Client: How does a nanobody grip a surface where acidic side chains surround exposed hydrophobic ones? It has to cover the greasy patches without leaving charges buried and unpaired. My target is a ribbon-helix-helix domain antitoxin from a toxin-antitoxin system of Corynebacterium durum.

The target sequence is: MIYRDTVTRKELIDGIELLRSATMEESEESALLERLERGVSDPALSDYIVWSDMTATEIVRIVEAHQPIALS

The starting nanobody is: QVQLVESGGGMVQPGGSLRLSCAASGFTFSYYIMAWVRRAPGKGPEWVSTISSRTGSTYYADSVKGRFTISRDNAKNTLYLQMNSLKPEDTALYYCARVSLSSRSYDDVGGGYWGQGTQVTVSS

Consultant: Every structure and every verdict on binding here comes from a computed prediction of the interface, with nothing measured. Numbering runs sequentially along each chain, without an antibody scheme.

The mostly helical site mixes acidic Glu26, Glu29, Glu34, Glu37 and Asp47 with hydrophobic Leu19, Leu33, Ile49, Val50 and Trp51. The binder's CDR1 loop lies across target Leu33, CDR2 meets the stretch from Pro43 to Trp51, and CDR3 reaches Leu19, Arg20, Glu26 and Glu29.

Client: The first trial changes binder tyrosine 31 to phenylalanine and isoleucine 33 to proline. What happens?

Consultant: Predicted binding is about the same, so the starting design remains the baseline, the best so far. Phe31 keeps tyrosine's packing against target Leu33, Glu34 and Glu37, and its backbone hydrogen bond to Ser46. Pro33 still meets target Trp51 but gives up Val50, a loss this combination seems to tolerate.

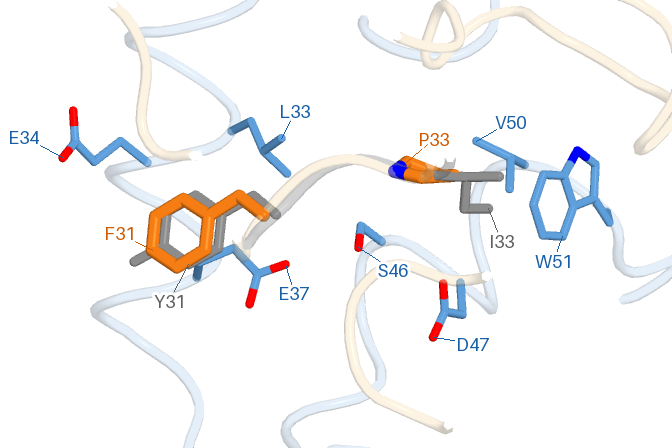
Tyrosine 31 to phenylalanine and isoleucine 33 to proline near target Leu33 and Trp51, with old side chains gray, new ones orange and target residues blue. Each close-up shows one of several predicted models, with close polar atoms joined by dashes; the text goes by what most predictions agree on, which may be fewer bonds.

Client: What about tyrosine 31 to arginine, leucine 101 to threonine and serine 103 to isoleucine?

Consultant: The modelled interface deteriorates sharply. In the baseline, Tyr31 and Leu101 both cover target Leu33, Leu101 also meets Leu19 and Glu29, and Ser103 just grazes Val50. The variant cannot be placed reliably. Putting polar groups over the target's leucines plausibly hurts, but no single substitution can be blamed.

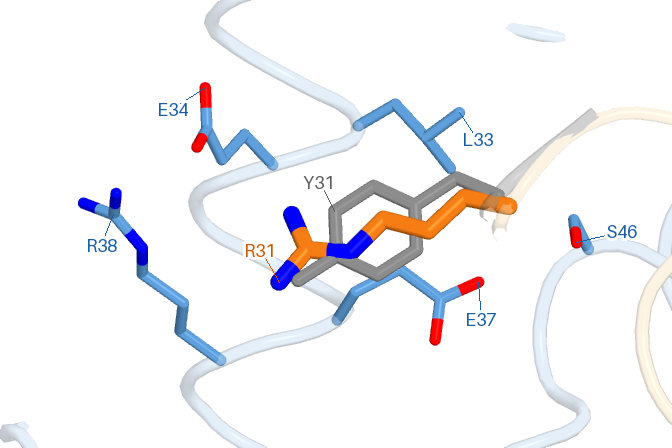
Tyrosine 31 to arginine, laid onto the baseline pose near target Leu33, Glu34 and Glu37.

Client: And arginine 54 to alanine with tyrosine 59 to tryptophan, both in CDR2?

Consultant: That design is predicted to bind far worse. Arg54 forms a salt bridge with target Glu37 and both hydrogen-bonds to and rests on Pro43, while Tyr59 lies against Trp51. The new contacts are uncertain, but alanine cannot supply the charge, and tryptophan may be too bulky.

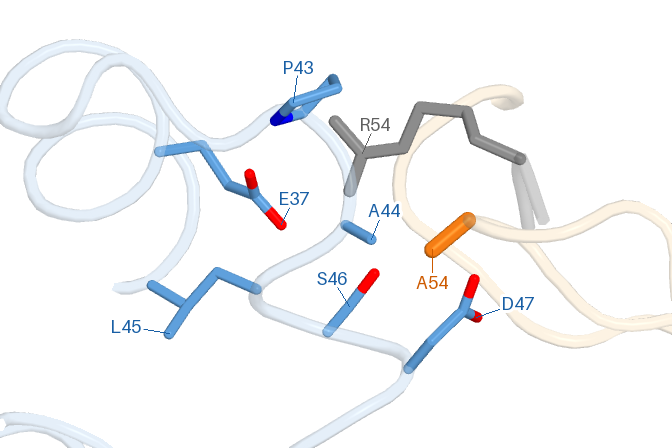
Arginine 54 to alanine, overlaid on the baseline pose beside target Glu37 and Pro43.

Client: How does arginine 98 to asparagine fare alone?

Consultant: The predicted effect is negative. Arg98, in CDR3, forms salt bridges with target Glu26 and Glu29. No dependable pose emerges for the variant, but a short, neutral amide is probably a poor partner for those carboxylates.

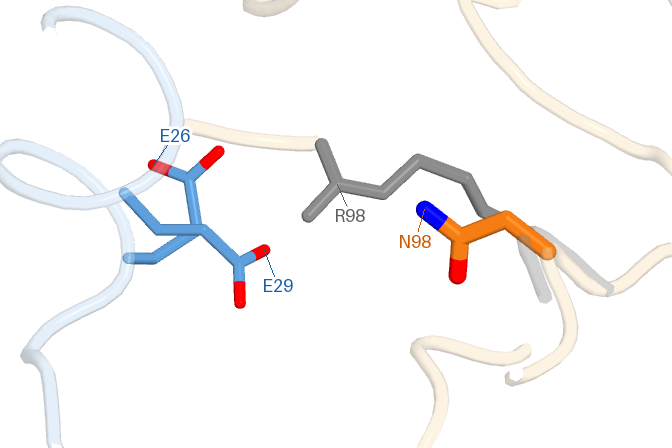
Arginine 98 to asparagine, overlaid on the baseline pose beside target Glu26 and Glu29.

Client: What does arginine 104 to threonine do, further along CDR3?

Consultant: It makes the nanobody less likely to bind, by the model. Binder Arg104 lies against target Arg20, so removing a like charge might look helpful. Losing their packing may cost more than it relieves, though the variant's placement is too uncertain to tell.

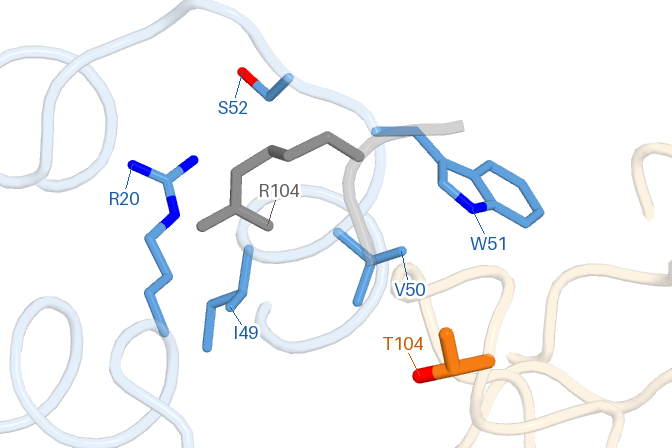
Arginine 104 to threonine, superimposed on the baseline pose near target Arg20 and Val50.

Client: And serine 57 to lysine, in CDR2?

Consultant: The modelled interface improves, and Lys57 enters the baseline. Neither residue holds a steady contact with the target, so contacts don't explain the gain. Extra positive charge near an acidic surface is one possibility.

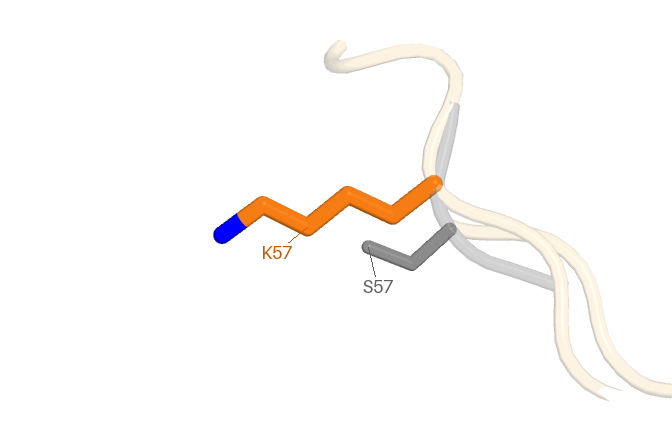
Serine 57 to lysine, with no target residue close enough to be drawn.

Client: What follows from glycine 26 to alanine, tyrosine 59 to leucine and serine 102 to threonine?

Consultant: The predicted effect is roughly neutral, and the baseline stays. Binder position 26 only brushes target Glu26 either way. Leu59 keeps contact with target Trp51, suggesting that a ring is dispensable here, and Thr102 sits more firmly against target Arg20 and Ala22. Elsewhere, binder Thr55 and Lys57 gain packing while Tyr31 loses its backbone bond to target Ser46, so the changes may cancel.

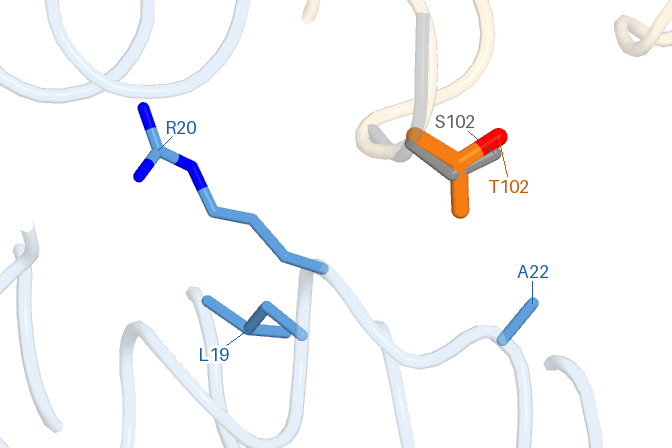
Serine 102 to threonine beside target Leu19, Arg20 and Ala22.

Client: How about arginine 104 to lysine with tyrosine 106 to arginine?

Consultant: This pair is predicted to bind worse. In the current baseline, Arg104 hydrogen-bonds to the backbone of target Ser52, whereas Lys104 merely skims Val50. Arg106 takes over tyrosine's packing against target Trp51, and binder Tyr31 loses its bond to Ser46. Since threonine also does worse at 104, I suspect the missing guanidinium group, but this trial doesn't isolate it.

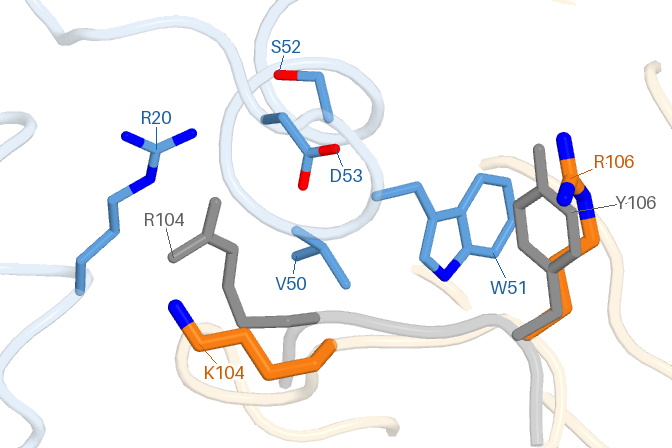
Arginine 104 to lysine and tyrosine 106 to arginine near target Arg20, Trp51 and Ser52.

Client: Take tyrosine 31 to arginine, arginine 54 to lysine and tyrosine 113 to phenylalanine. What is the prediction?

Consultant: Binding becomes much less likely, by the model, with no trustworthy pose. The substitutions affect Tyr31's cover over target Leu33, Arg54's salt bridge to Glu37 and Tyr113's contact with Glu26. Both trials containing Arg31 fare badly, hinting that this position needs a ring despite the nearby acids, though both include other changes.

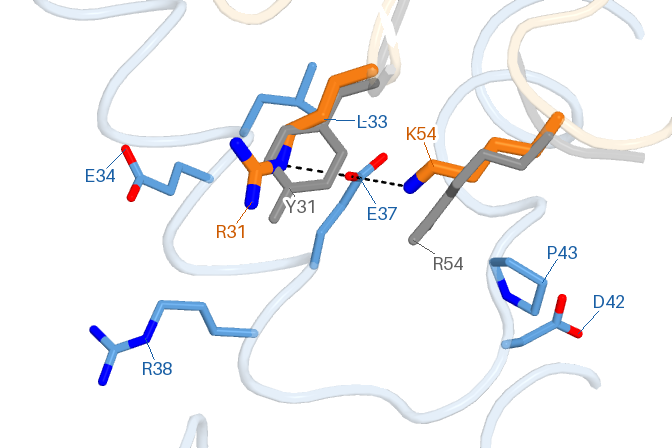
Tyrosine 31 to arginine and arginine 54 to lysine near target Leu33, Glu37 and Pro43.

Client: What about tyrosine 31 to phenylalanine by itself?

Consultant: The modelled interface deteriorates. Phe31 still covers target Leu33, Glu34 and Glu37 and adds Arg38, but its backbone bond to Ser46 disappears. The hydroxyl doesn't make that bond, so a small shift of the loop may be responsible. The neutral result alongside Pro33 suggests that context matters.

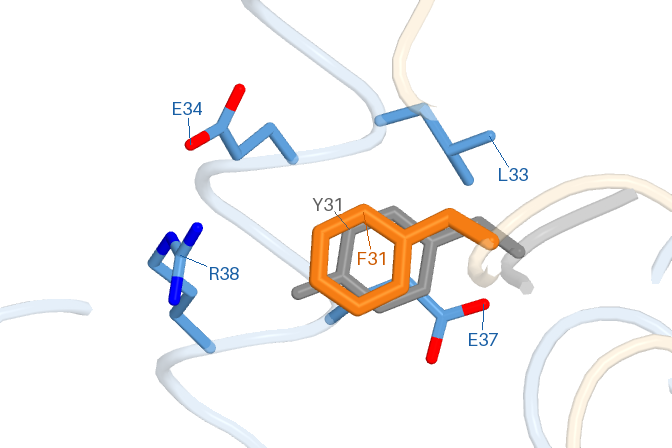
Tyrosine 31 to phenylalanine beside target Leu33, Glu34, Glu37 and Arg38.

Client: And the binder's serine 52 to lysine?

Consultant: Here the predicted effect is negative. Serine rests against target Trp51; lysine keeps that contact and adds packing and a hydrogen bond to the backbone of Asp47. Binder residues 53 to 55 also gain backbone bonds to Asp47. However, the salt bridges from Arg54 to target Glu37 and from Arg98 to Glu29 are lost. The longer side chain seems to buy local contacts at the expense of the wider fit.

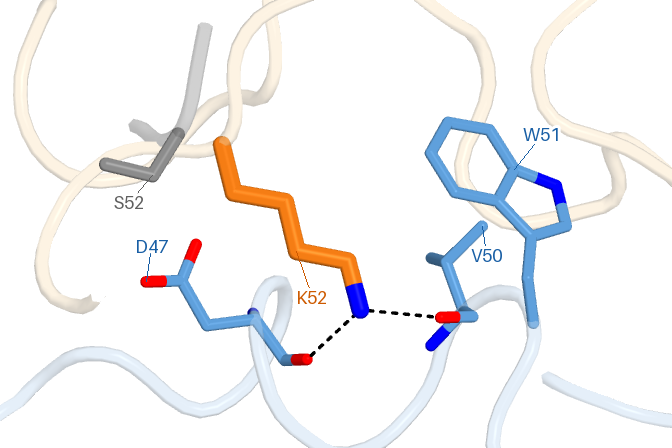
Serine 52 to lysine beside target Asp47, Val50 and Trp51.

Client: What comes of arginine 54 to phenylalanine with serine 105 to valine?

Consultant: The variant is predicted to bind much worse, and its position on the target is unresolved. Phenylalanine might cover target Pro43 as arginine does, but cannot pair with Glu37. Ser105 has only glancing contact with target Val50 and Trp51. Every trial replacing Arg54 suffers heavily, although none replaces it alone.

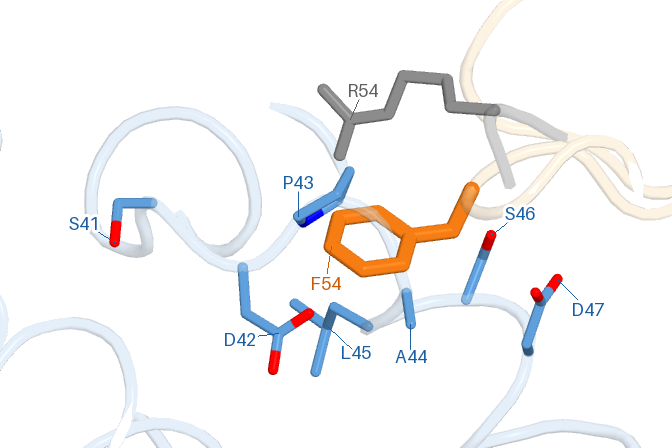
Arginine 54 to phenylalanine, laid onto the baseline pose near target Asp42, Pro43 and Asp47.

Client: Within CDR3, what about serine 102 to leucine, serine 103 to isoleucine and tyrosine 106 to arginine?

Consultant: The predicted effect is strongly negative. Ser102 lightly touches target Leu19, Arg20 and Ala22, Ser103 skirts Ile49 and Val50, and Tyr106 leans on Trp51. Bulky replacements for the serines may crowd the loop, but without a reliable pose that remains a guess.

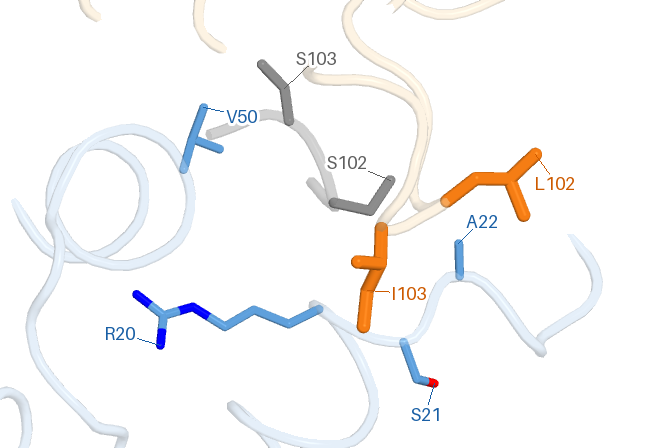
Serine 102 to leucine and serine 103 to isoleucine, overlaid on the baseline pose near target Arg20, Ala22 and Val50.

Client: How do tyrosine 31 to phenylalanine, threonine 55 to serine and leucine 101 to phenylalanine do together?

Consultant: They are predicted to bind better, and all three join the baseline. Phe101 keeps leucine's contacts with target Leu19 and Leu33, leaves Glu29, and reaches Ser46, Ile49 and Val50. Ser55 preserves threonine's packing against target Ala44 and hydrogen bond to Asp47, while Phe31 keeps its packing but loses the Ser46 bond.

Elsewhere, binder Tyr32 switches its hydrogen bond from target Ser30 to Glu29, Ile33 gains Ser46, and Tyr113 leaves Glu26. Fuller coverage of the hydrophobic patch by Phe101 is a plausible explanation, but the gain belongs to the combination.

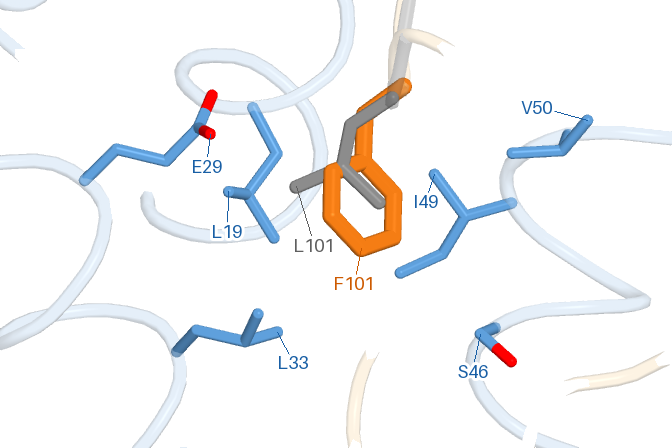
Leucine 101 to phenylalanine among target Leu19, Leu33, Ile49 and Val50.

Client: And the binder's serine 30 to arginine with tyrosine 106 to arginine?

Consultant: The modelled interface improves, so both are carried forward. Ser30, in CDR1, has no stable partner, whereas Arg30 forms a salt bridge with target Glu37. Arg106 stays against target Trp51, where a flat, positive group can suit an aromatic face. The new bridge may drive the gain, but neither substitution is tested alone, and Arg106 also appears in two losing combinations.

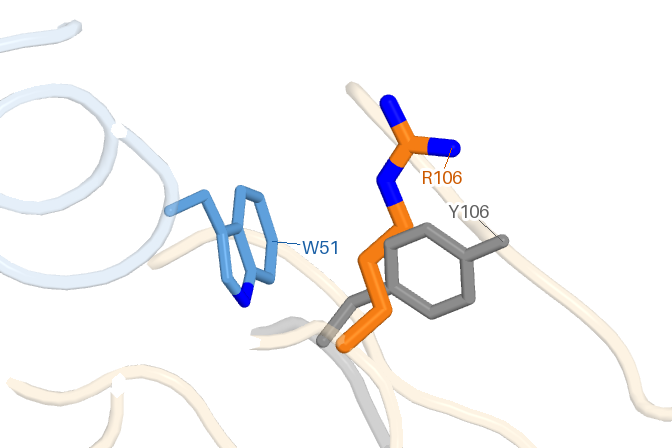
Tyrosine 106 to arginine beside target Trp51.

Client: What happens with serine 52 to glutamine, lysine 57 to arginine and arginine 106 to tyrosine?

Consultant: By the model, that design is far less likely to bind. Gln52 adds target Asp47 to serine's Trp51 contact, Arg57 loses lysine's faint touch on Asp47, and Tyr106 still meets Trp51. Binder Ser53 and Ser55 gain hydrogen bonds to Asp47, but Ile33 and Ser53 let go of target Ser46, and Ser55 leaves Ala44. This echoes the rearrangement with Lys52, so bulk there is a suspect, although the other substitutions may contribute.

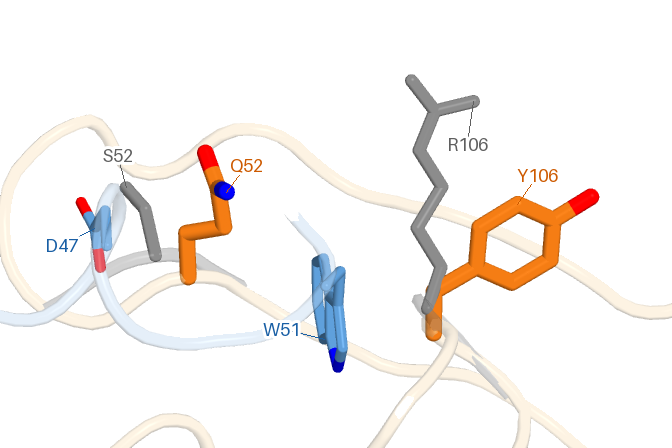
Serine 52 to glutamine and arginine 106 to tyrosine near target Asp47 and Trp51.

Client: Which design is best overall?

Consultant: The one carrying Arg30, Phe31, Ser55, Lys57, Phe101 and Arg106. It is predicted to bind far better than the start, with moderate confidence in its modelled interface.

Its sequence is: QVQLVESGGGMVQPGGSLRLSCAASGFTFRFYIMAWVRRAPGKGPEWVSTISSRSGKTYYADSVKGRFTISRDNAKNTLYLQMNSLKPEDTALYYCARVSFSSRSRDDVGGGYWGQGTQVTVSS

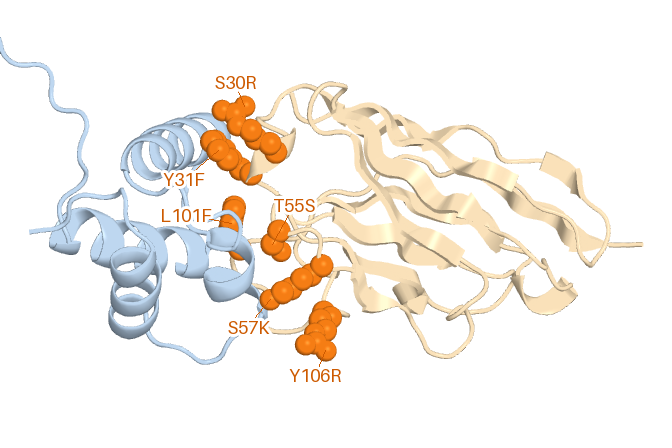
The whole final complex, with the target pale blue, the binder pale orange and side chains that differ from the start as orange spheres.

Client: So what does this target want from a binder?

Consultant: The predictions favor a hydrophobic center with positive charge around it. Binder Phe31, Tyr32 and Phe101 cover target Leu33, with Phe101 extending to Leu19, Ile49 and Val50. Binder Ile33, Thr50, Ser52, Tyr59 and Arg106 surround target Trp51, where positions 33 and 59 appear to allow some variety.

For the target's acids, they favor Arg98 against Glu26 and Glu29, and the combination placing Arg30 against Glu37. Small hydroxyl side chains at binder 53 and 55 hydrogen-bond to target Ser46 and Asp47, and Lys57 helps without a firm contact. Arg104 is worth keeping despite its like-charged neighbor, and probably Arg54 too, although in the best design it only rests on target Pro43.

They disfavor long side chains at binder 52, even when these add hydrogen bonds. Less certainly, since the evidence comes from combined substitutions, they argue against arginine at 31, a small polar residue at 101, and bulky residues at both 102 and 103.